Biochemist: The target is the spider toxin CSTX-20: MNRIILAAFVICAYLAVCEAKKCSSQSDCADDECCIQVTRFLSPTCRKLKQKDDFCLSEETKNEDKYLFACPCAPGLKCKPEKTTDDNGIVTFLNTRCVEE

The starting design is a 72-residue minibinder: NHMPKEDAKKLFRDLLKDILEKTKNPQVARLAIQIVKAVIEFIDEQGEEIPEEIVREMMKEIQEHLDKLENQ

Modelled complex:
């Protein structure tokens, strides 16, 4: 394989790693992914489900078969608020994480 | 046109501040904080620059979603 063809293959492989798989529904994604559309302007893509201790949205937001803004937690996990205390001693429950059920 | 992703993140933080100053609905405030955090995480996954049109459309999407919640 000559150097020009090898270089083209490397570039194409690199670009493919940088792009998420496009989807129209959950069935287009792997079992550990969700079909997510971050905004209506962008095409929906498959992204990994949130794992233990990952940040998550407390309200599931979907339009038809596509998630908005973020994927849900993986099966067996639930999105729960985490008690946080800021530098002024103020307690909040706005930092939500995926935790085991 | 493109902008540095750090400038885009500042725009979303400024948007969040404006929403929090105007809303009296705690559910809107909570969701606004969470959505902006998710969007900033998305921006961090991109290259060093992001198209300005994408930033404007994302800001519009956030505002539209939160306006629906405010009007319930």
């Amino acid at each position: 394989m000559n150097r020009i063809i090898l270089a083209a293959f490397v570039i194409c492989a690199y670009l493919a790693v940088c792009e998420a798989k496009k989807c129209s529904s959950q069935s287009d994604c792997a079992d550990d992914e969700c079909c997510i559309q971050v905004t209506r302007f962008l095409s929906p893509t498959c992204r990994k489900l949130k794992q233990k201790d990952d940040f998550c949205l407390s309200e599931e937001t979907k339009n038809e078969d596509k998630y908005l803004f973020a994927c849900p937690c993986a099966p067996g996990l639930k999105c729960k608020p985490e008690k946080t205390t800021d530098d002024n001693g103020i307690v909040t429950f706005l930092n939500t994480r995926c935790v085991e059920e | 046109n493109h902008m540095p992703k750090e400038d885009a993140k500042k725009l979303f933080r400024d948007l969040l501040k404006d929403i929090l100053e105007k809303t009296k609905n705690p559910q809107v405030a909570r969701l606004a904080i969470q959505i902006v955090k998710a969007v900033i995480e998305f921006i961090d996954e991109q290259g060093e620059e992001i198209p300005e049109e994408i930033v404007r459309e994302m800001m519009k999407e956030i505002q539209e979603h939160l306006d629906k919640l405010e009007n319930q």

Where do they meet?

Structural biologist: The binder's second and third helices lie against target loops bearing hydrophobic Val38, Phe41, Leu42, Phe55, Phe69 and Leu94, with charged side chains nearby. All structures and binding changes here are computed, not measured. Each candidate is compared with the working design, the best so far.

Biochemist: Take methionine in place of Gln34, tyrosine in place of Phe42, glutamate in place of Ile54 and isoleucine in place of Leu66.

Structural biologist: Gln34 hydrogen-bonds to the target's Ser58, Phe42 and Ile54 touch its Val38 and Leu42 respectively, and Leu66 has no regular partner. Predicted binding is far weaker, with no reliable pose. Lost hydrogen bonds or a charge beside leucine could be responsible.

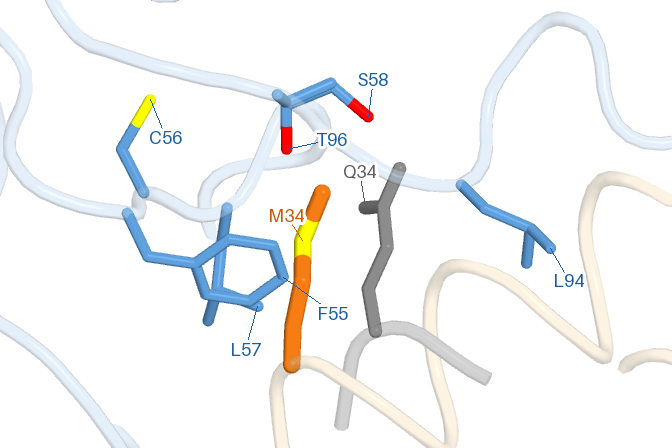
Methionine in place of Gln34 near the target's Phe55 and Ser58, with the old side chain gray, the new orange and target residues blue. Only one of the repeated predictions is pictured each time, with dashes for its possible hydrogen bonds; the text follows the consensus of the predictions, so the two can differ.

Biochemist: What about phenylalanine in place of Arg30, which only grazes the target's Leu94?

Structural biologist: It is superior by the score and becomes the working design. The ring rests against that leucine, probably a better match than a charged group.

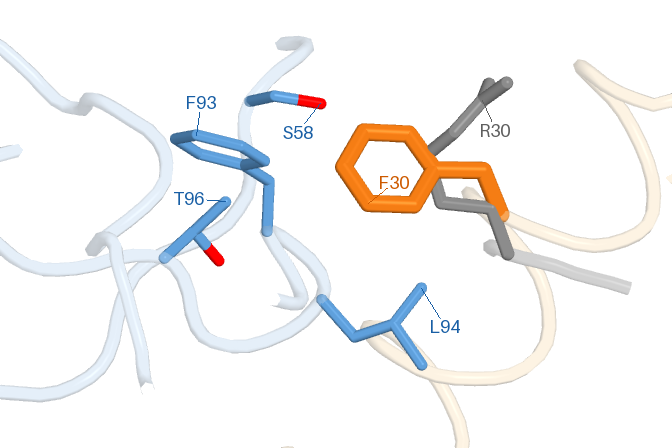
Phenylalanine in place of Arg30, with the target's Phe93, Leu94 and Thr96.

Biochemist: And methionine in place of Ile62, which sits against the target's Phe69?

Structural biologist: That is predicted to impair binding. Methionine hardly reaches the ring, suggesting that branched isoleucine fits this spot better.

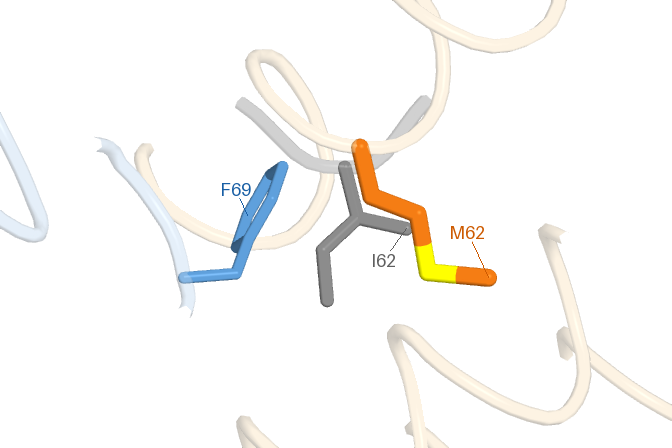
Methionine in place of Ile62, with the target's Phe69.

Biochemist: Suppose we have proline in place of Phe30, threonine in place of Leu31, glycine in place of Phe42 and glutamine in place of Glu57.

Structural biologist: On the target, Phe30 touches Leu94, Leu31 skims Glu59, Phe42 meets Val38 and Arg47, and Glu57 meets Thr39 and Phe41. The candidate comes out far behind in the prediction, without a trustworthy pose. Proline and glycine may destabilize the helix while removing aromatic contacts.

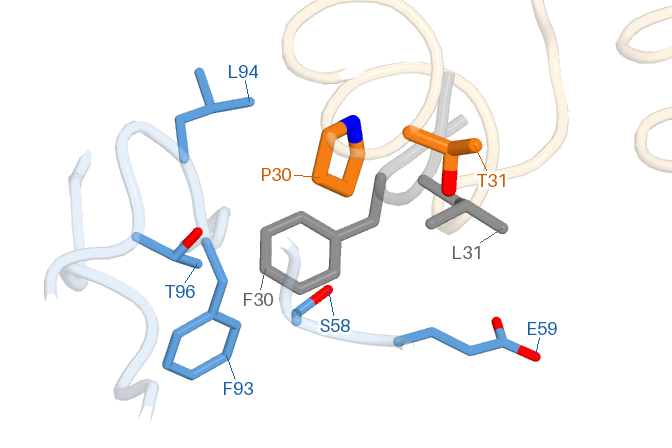
Proline in place of Phe30 and threonine in place of Leu31, near the target's Glu59 and Leu94.

Biochemist: How about glycine in place of Glu45, the salt-bridge partner of the target's Arg47?

Structural biologist: Predicted binding is weaker, and the pose is uncertain. Glycine cannot form that bridge and may also loosen the helix.

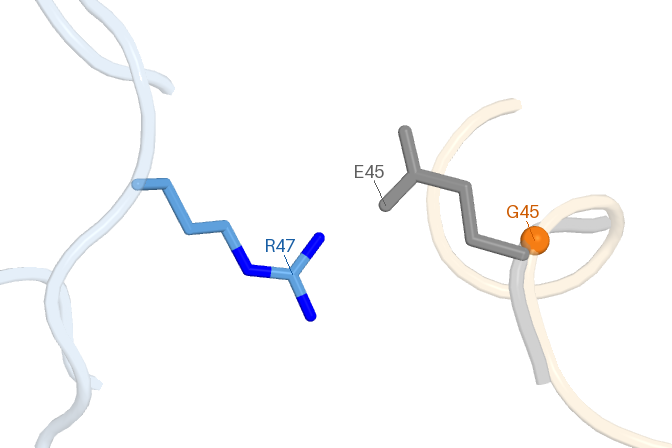
Glycine in place of Glu45, with the target's Arg47.

Biochemist: And lysine in place of Glu41, with methionine in place of Ile62?

Structural biologist: Glu41 pairs with the target's Lys50, and Ile62 touches its Phe69. This is far inferior by the score, with no dependable pose. Methionine alone costs less, so repulsion between the lysines probably adds to the loss.

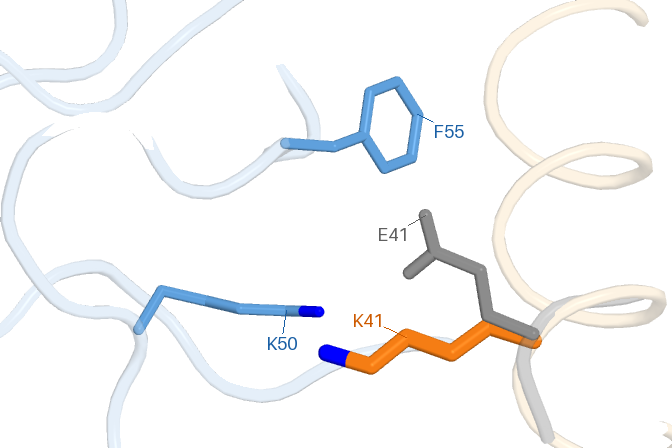
Lysine in place of Glu41, overlaid on the earlier pose, with the target's Lys50 and Phe55.

Biochemist: Consider arginine in place of Gln27, leucine in place of Ile35, arginine in place of Lys37 and lysine in place of Glu61.

Structural biologist: Gln27 has no consistent partner here. On the target, Ile35 touches Phe69, Lys37 meets Phe55 and Asn95 near Arg97, and Glu61 bridges to Arg40 and touches Phe69. The set is predicted to improve binding and enters the working design. Arg27 pairs with the target's Glu59, Leu35 adds its Leu57 and Thr61, Lys61 meets its Leu68, and Arg37 keeps the old contacts. Broader packing and the new charge pair may help, but no replacement can be singled out.

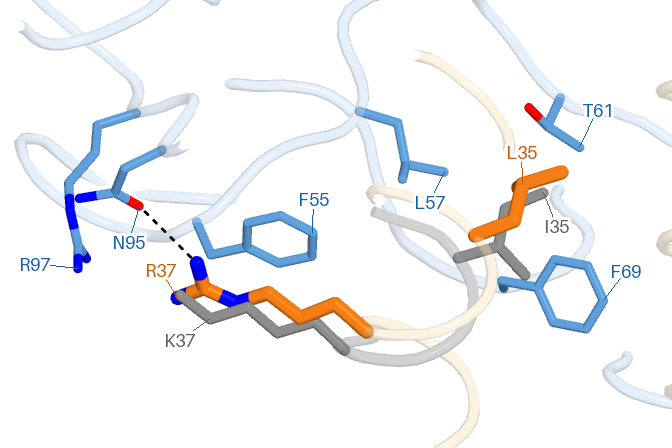
Arginine in place of Lys37 and leucine in place of Ile35, with the target's Phe55, Leu57, Phe69 and Asn95.

Biochemist: What of serine in place of Gln34, tyrosine in place of both Ala38 and Val39, and aspartate in place of Glu57?

Structural biologist: Gln34 bonds to the target's Ser58, Ala38 and Val39 lie by its Phe69, and Glu57 pairs with its Arg40. Predicted binding is much weaker. The tyrosines add packing and backbone hydrogen bonds, and Asp57 bonds to the target's Thr39, but Ser34 misses its Ser58. That loss, or crowding by the rings, may outweigh the gains.

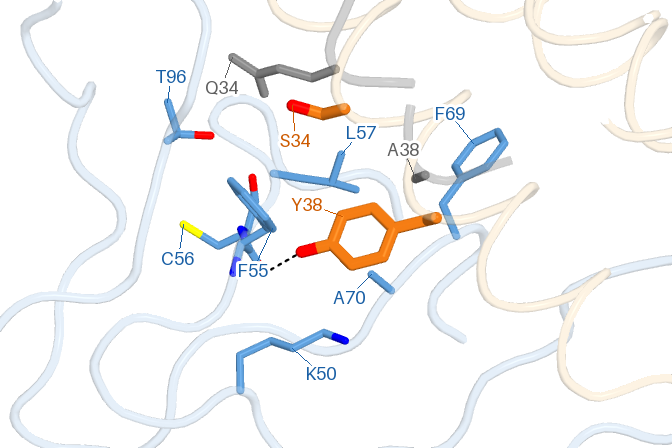
Tyrosine in place of Ala38 and serine in place of Gln34, with the target's Phe55, Cys56 and Leu57.

Biochemist: And only aspartate in place of Glu57, which lies along the target's Thr39, Arg40 and Phe41?

Structural biologist: It comes out ahead in the prediction and joins the working design. The salt bridge drops out, but the shorter acid hydrogen-bonds to the target's Thr39 and Arg40 backbone, apparently suiting this loop. The previous candidate's trouble therefore probably lies in its other replacements.

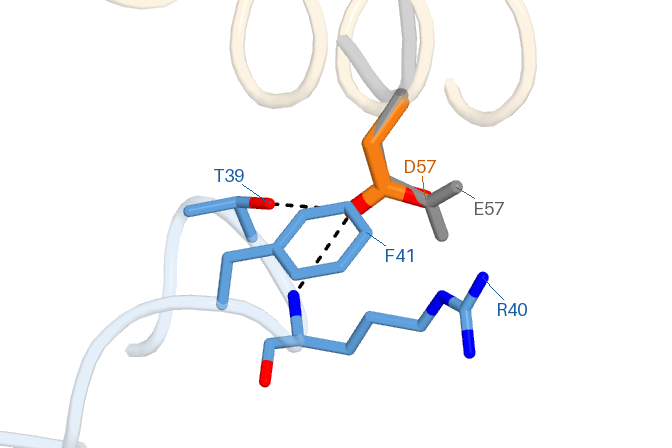
Aspartate in place of Glu57, with the target's Thr39, Arg40 and Phe41.

Biochemist: What happens with tyrosine in place of both Arg37 and Phe42?

Structural biologist: Arg37 touches the target's Phe55 and bonds to its Asn95, while Phe42 meets its Val38 and Leu42. The pair is predicted to impair binding greatly. Only the contacts with the target's Phe55 and Val38 survive at these positions, so either replacement could be costly.

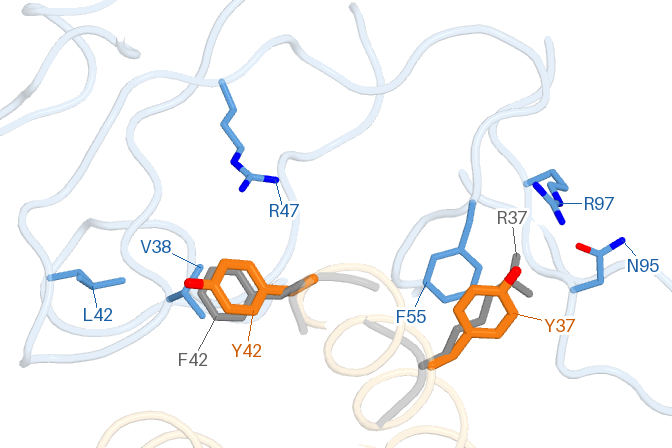
Tyrosine in place of Arg37 and Phe42, with the target's Val38, Leu42, Phe55 and Asn95.

Biochemist: How about leucine in place of Phe42 and tyrosine in place of Lys61?

Structural biologist: Phe42 covers the target's Val38 and Leu42, and Lys61 touches its Asn63 and Leu68. By the score, this is much inferior. Tyrosine spreads over the target's Gln37 through Arg40, but leucine no longer reaches its Leu42. The lost ring or lost charge may matter more than the added packing.

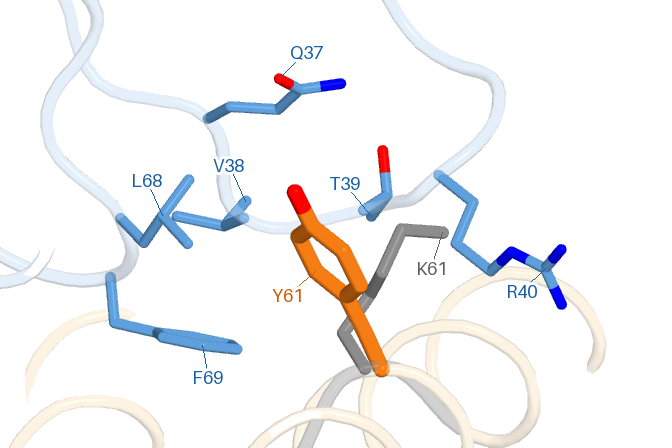
Tyrosine in place of Lys61, with the old binder overlaid on the new pose, near the target's Gln37, Val38 and Phe69.

Biochemist: And arginine in place of Ala38, which lightly brushes the target's Phe55, Leu57 and Phe69?

Structural biologist: Predicted binding is far weaker, and no credible pose emerges. A long, charged side chain probably cannot fit this hydrophobic recess.

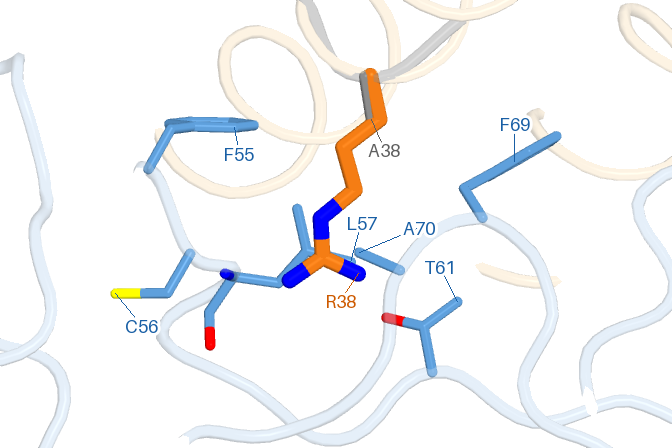
Arginine in place of Ala38, overlaid on the earlier pose, with the target's Phe55, Leu57 and Phe69.

Biochemist: Take phenylalanine in place of both Arg37 and Lys61.

Structural biologist: Arg37 meets the target's Phe55 and Asn95, and Lys61 its Asn63 and Leu68. The candidate falls well behind in the prediction. Phe61 packs widely, but Phe37 loses the hydrogen bond to the target's Asn95. As with the tyrosines, rings seem poor substitutes for these basic residues, though neither replacement appears alone.

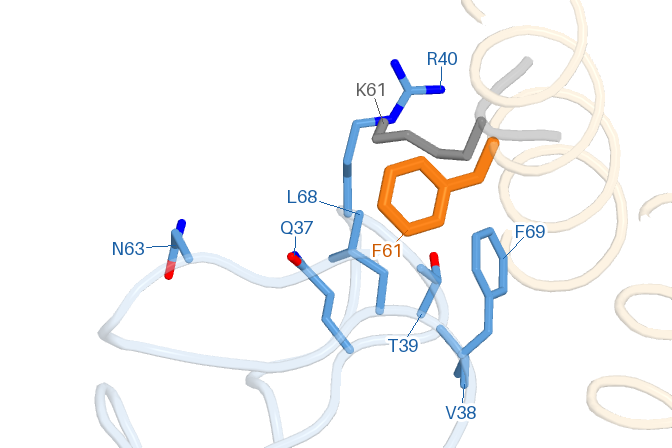
Phenylalanine in place of Lys61, with the target's Gln37, Val38, Leu68 and Phe69.

Biochemist: What about isoleucine in place of Phe30, now against the target's Leu94 and Thr96?

Structural biologist: Predicted binding is essentially unchanged, and phenylalanine stays. Isoleucine makes only glancing contact, while the binder's Gln34 gains a hydrogen bond to the target's Thr96. That may compensate, or hydrophobic character may matter more than the ring.

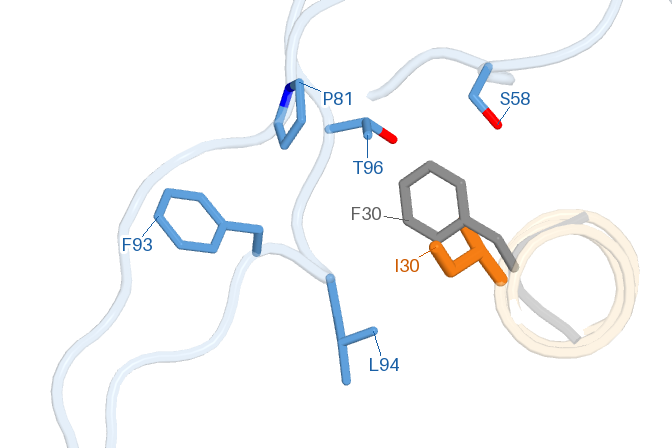
Isoleucine in place of Phe30, with the target's Leu94 and Thr96.

Biochemist: And phenylalanine in place of Ile54, with lysine in place of Leu69?

Structural biologist: Ile54 touches the target's Thr39 and Leu42, while Leu69 scarcely reaches its Glu59. Predicted binding is stronger, so both enter the working design. Phe54 adds the target's Phe41, and Lys69 bridges to its Glu59 as Arg27 lets go. Either the aromatic packing or the charge match could explain the gain.

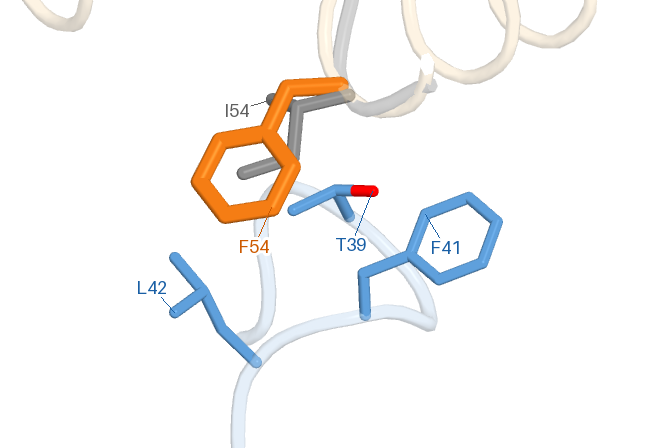
Phenylalanine in place of Ile54, with the target's Thr39, Phe41 and Leu42.

Biochemist: Consider glutamate in place of Asp18 and arginine in place of His65.

Structural biologist: Asp18 makes no lasting target contact, and His65 touches the target's Thr61. The candidate is superior by the score and becomes the working design. Arg65 pairs with the target's Glu59, and Lys61 gains hydrogen bonds to its backbone. Glu18 remains unengaged, making arginine the likelier, though unproven, cause.

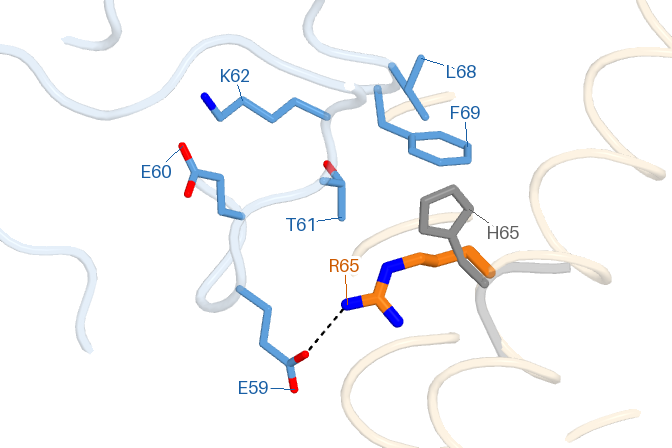
Arginine in place of His65, with the target's Glu59, Glu60 and Thr61.

Biochemist: What about valine in place of Phe30, alanine in place of Gln34, leucine in place of Ala38 and valine in place of Lys61?

Structural biologist: On the target, Phe30 touches Leu94 and Thr96, Gln34 bonds to Ser58, Ala38 meets Phe69, and Lys61 bonds to the backbone of Gln37, Val38 and Leu68. These replacements are predicted to impair binding severely. Leu38 packs more widely, but Val30 touches less, and Ala34 and Val61 lose the hydrogen bonds, plausibly the greater cost.

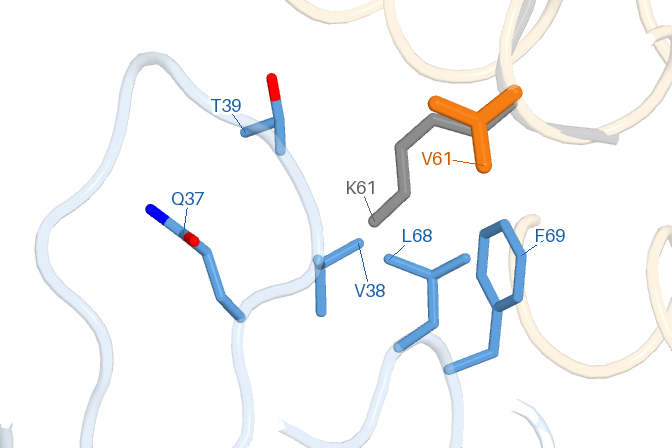
Valine in place of Lys61, with the target's Gln37, Val38, Leu68 and Phe69.

Biochemist: Which design is best overall?

Structural biologist: The working design that gains Glu18 and Arg65. It has a confidently modelled interface and far stronger predicted binding than the start: NHMPKEDAKKLFRDLLKEILEKTKNPRVAFLAIQLVRAVIEFIDEQGEEIPEEFVRDMMKKIQERLDKKENQ

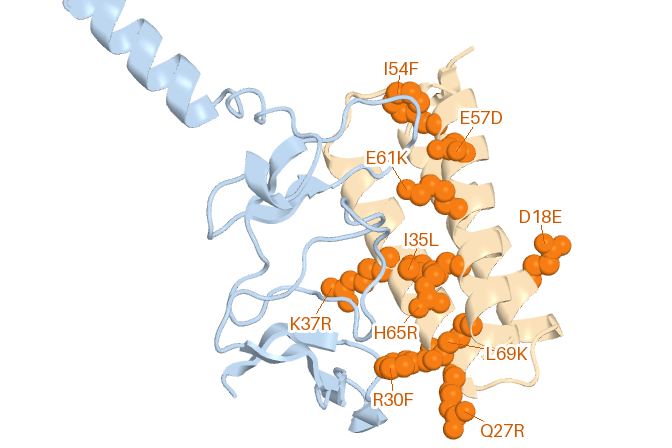
The final complex, with the target pale blue, the binder pale orange and side chains that differ from the start as orange spheres.

Biochemist: So what does this target want?

Structural biologist: The predictions favor a hydrophobic binder residue at 30 against the target's Leu94, Leu35 and Ile62 against its Phe69 with a small Ala38 alongside, and phenylalanines at 42 and 54 against its loop from Val38 to Leu42.

Around that packing, they favor hydrogen bonds from Gln34 to the target's Ser58, Arg37 to its Asn95, Asp57 to its Thr39 and Lys61 to its backbone. Charges should be complementary, with Glu41 and Glu45 facing the target's Lys50 and Arg47, and Arg65 and Lys69 facing its Glu59.

They disfavor arginine at binder position 38, glycine at 45 and methionine at 62. Less certainly, since these replacements come in groups, they argue against lysine at 41, rings at 37 or 61, other bulky residues at 38, and giving up Gln34 or Phe42.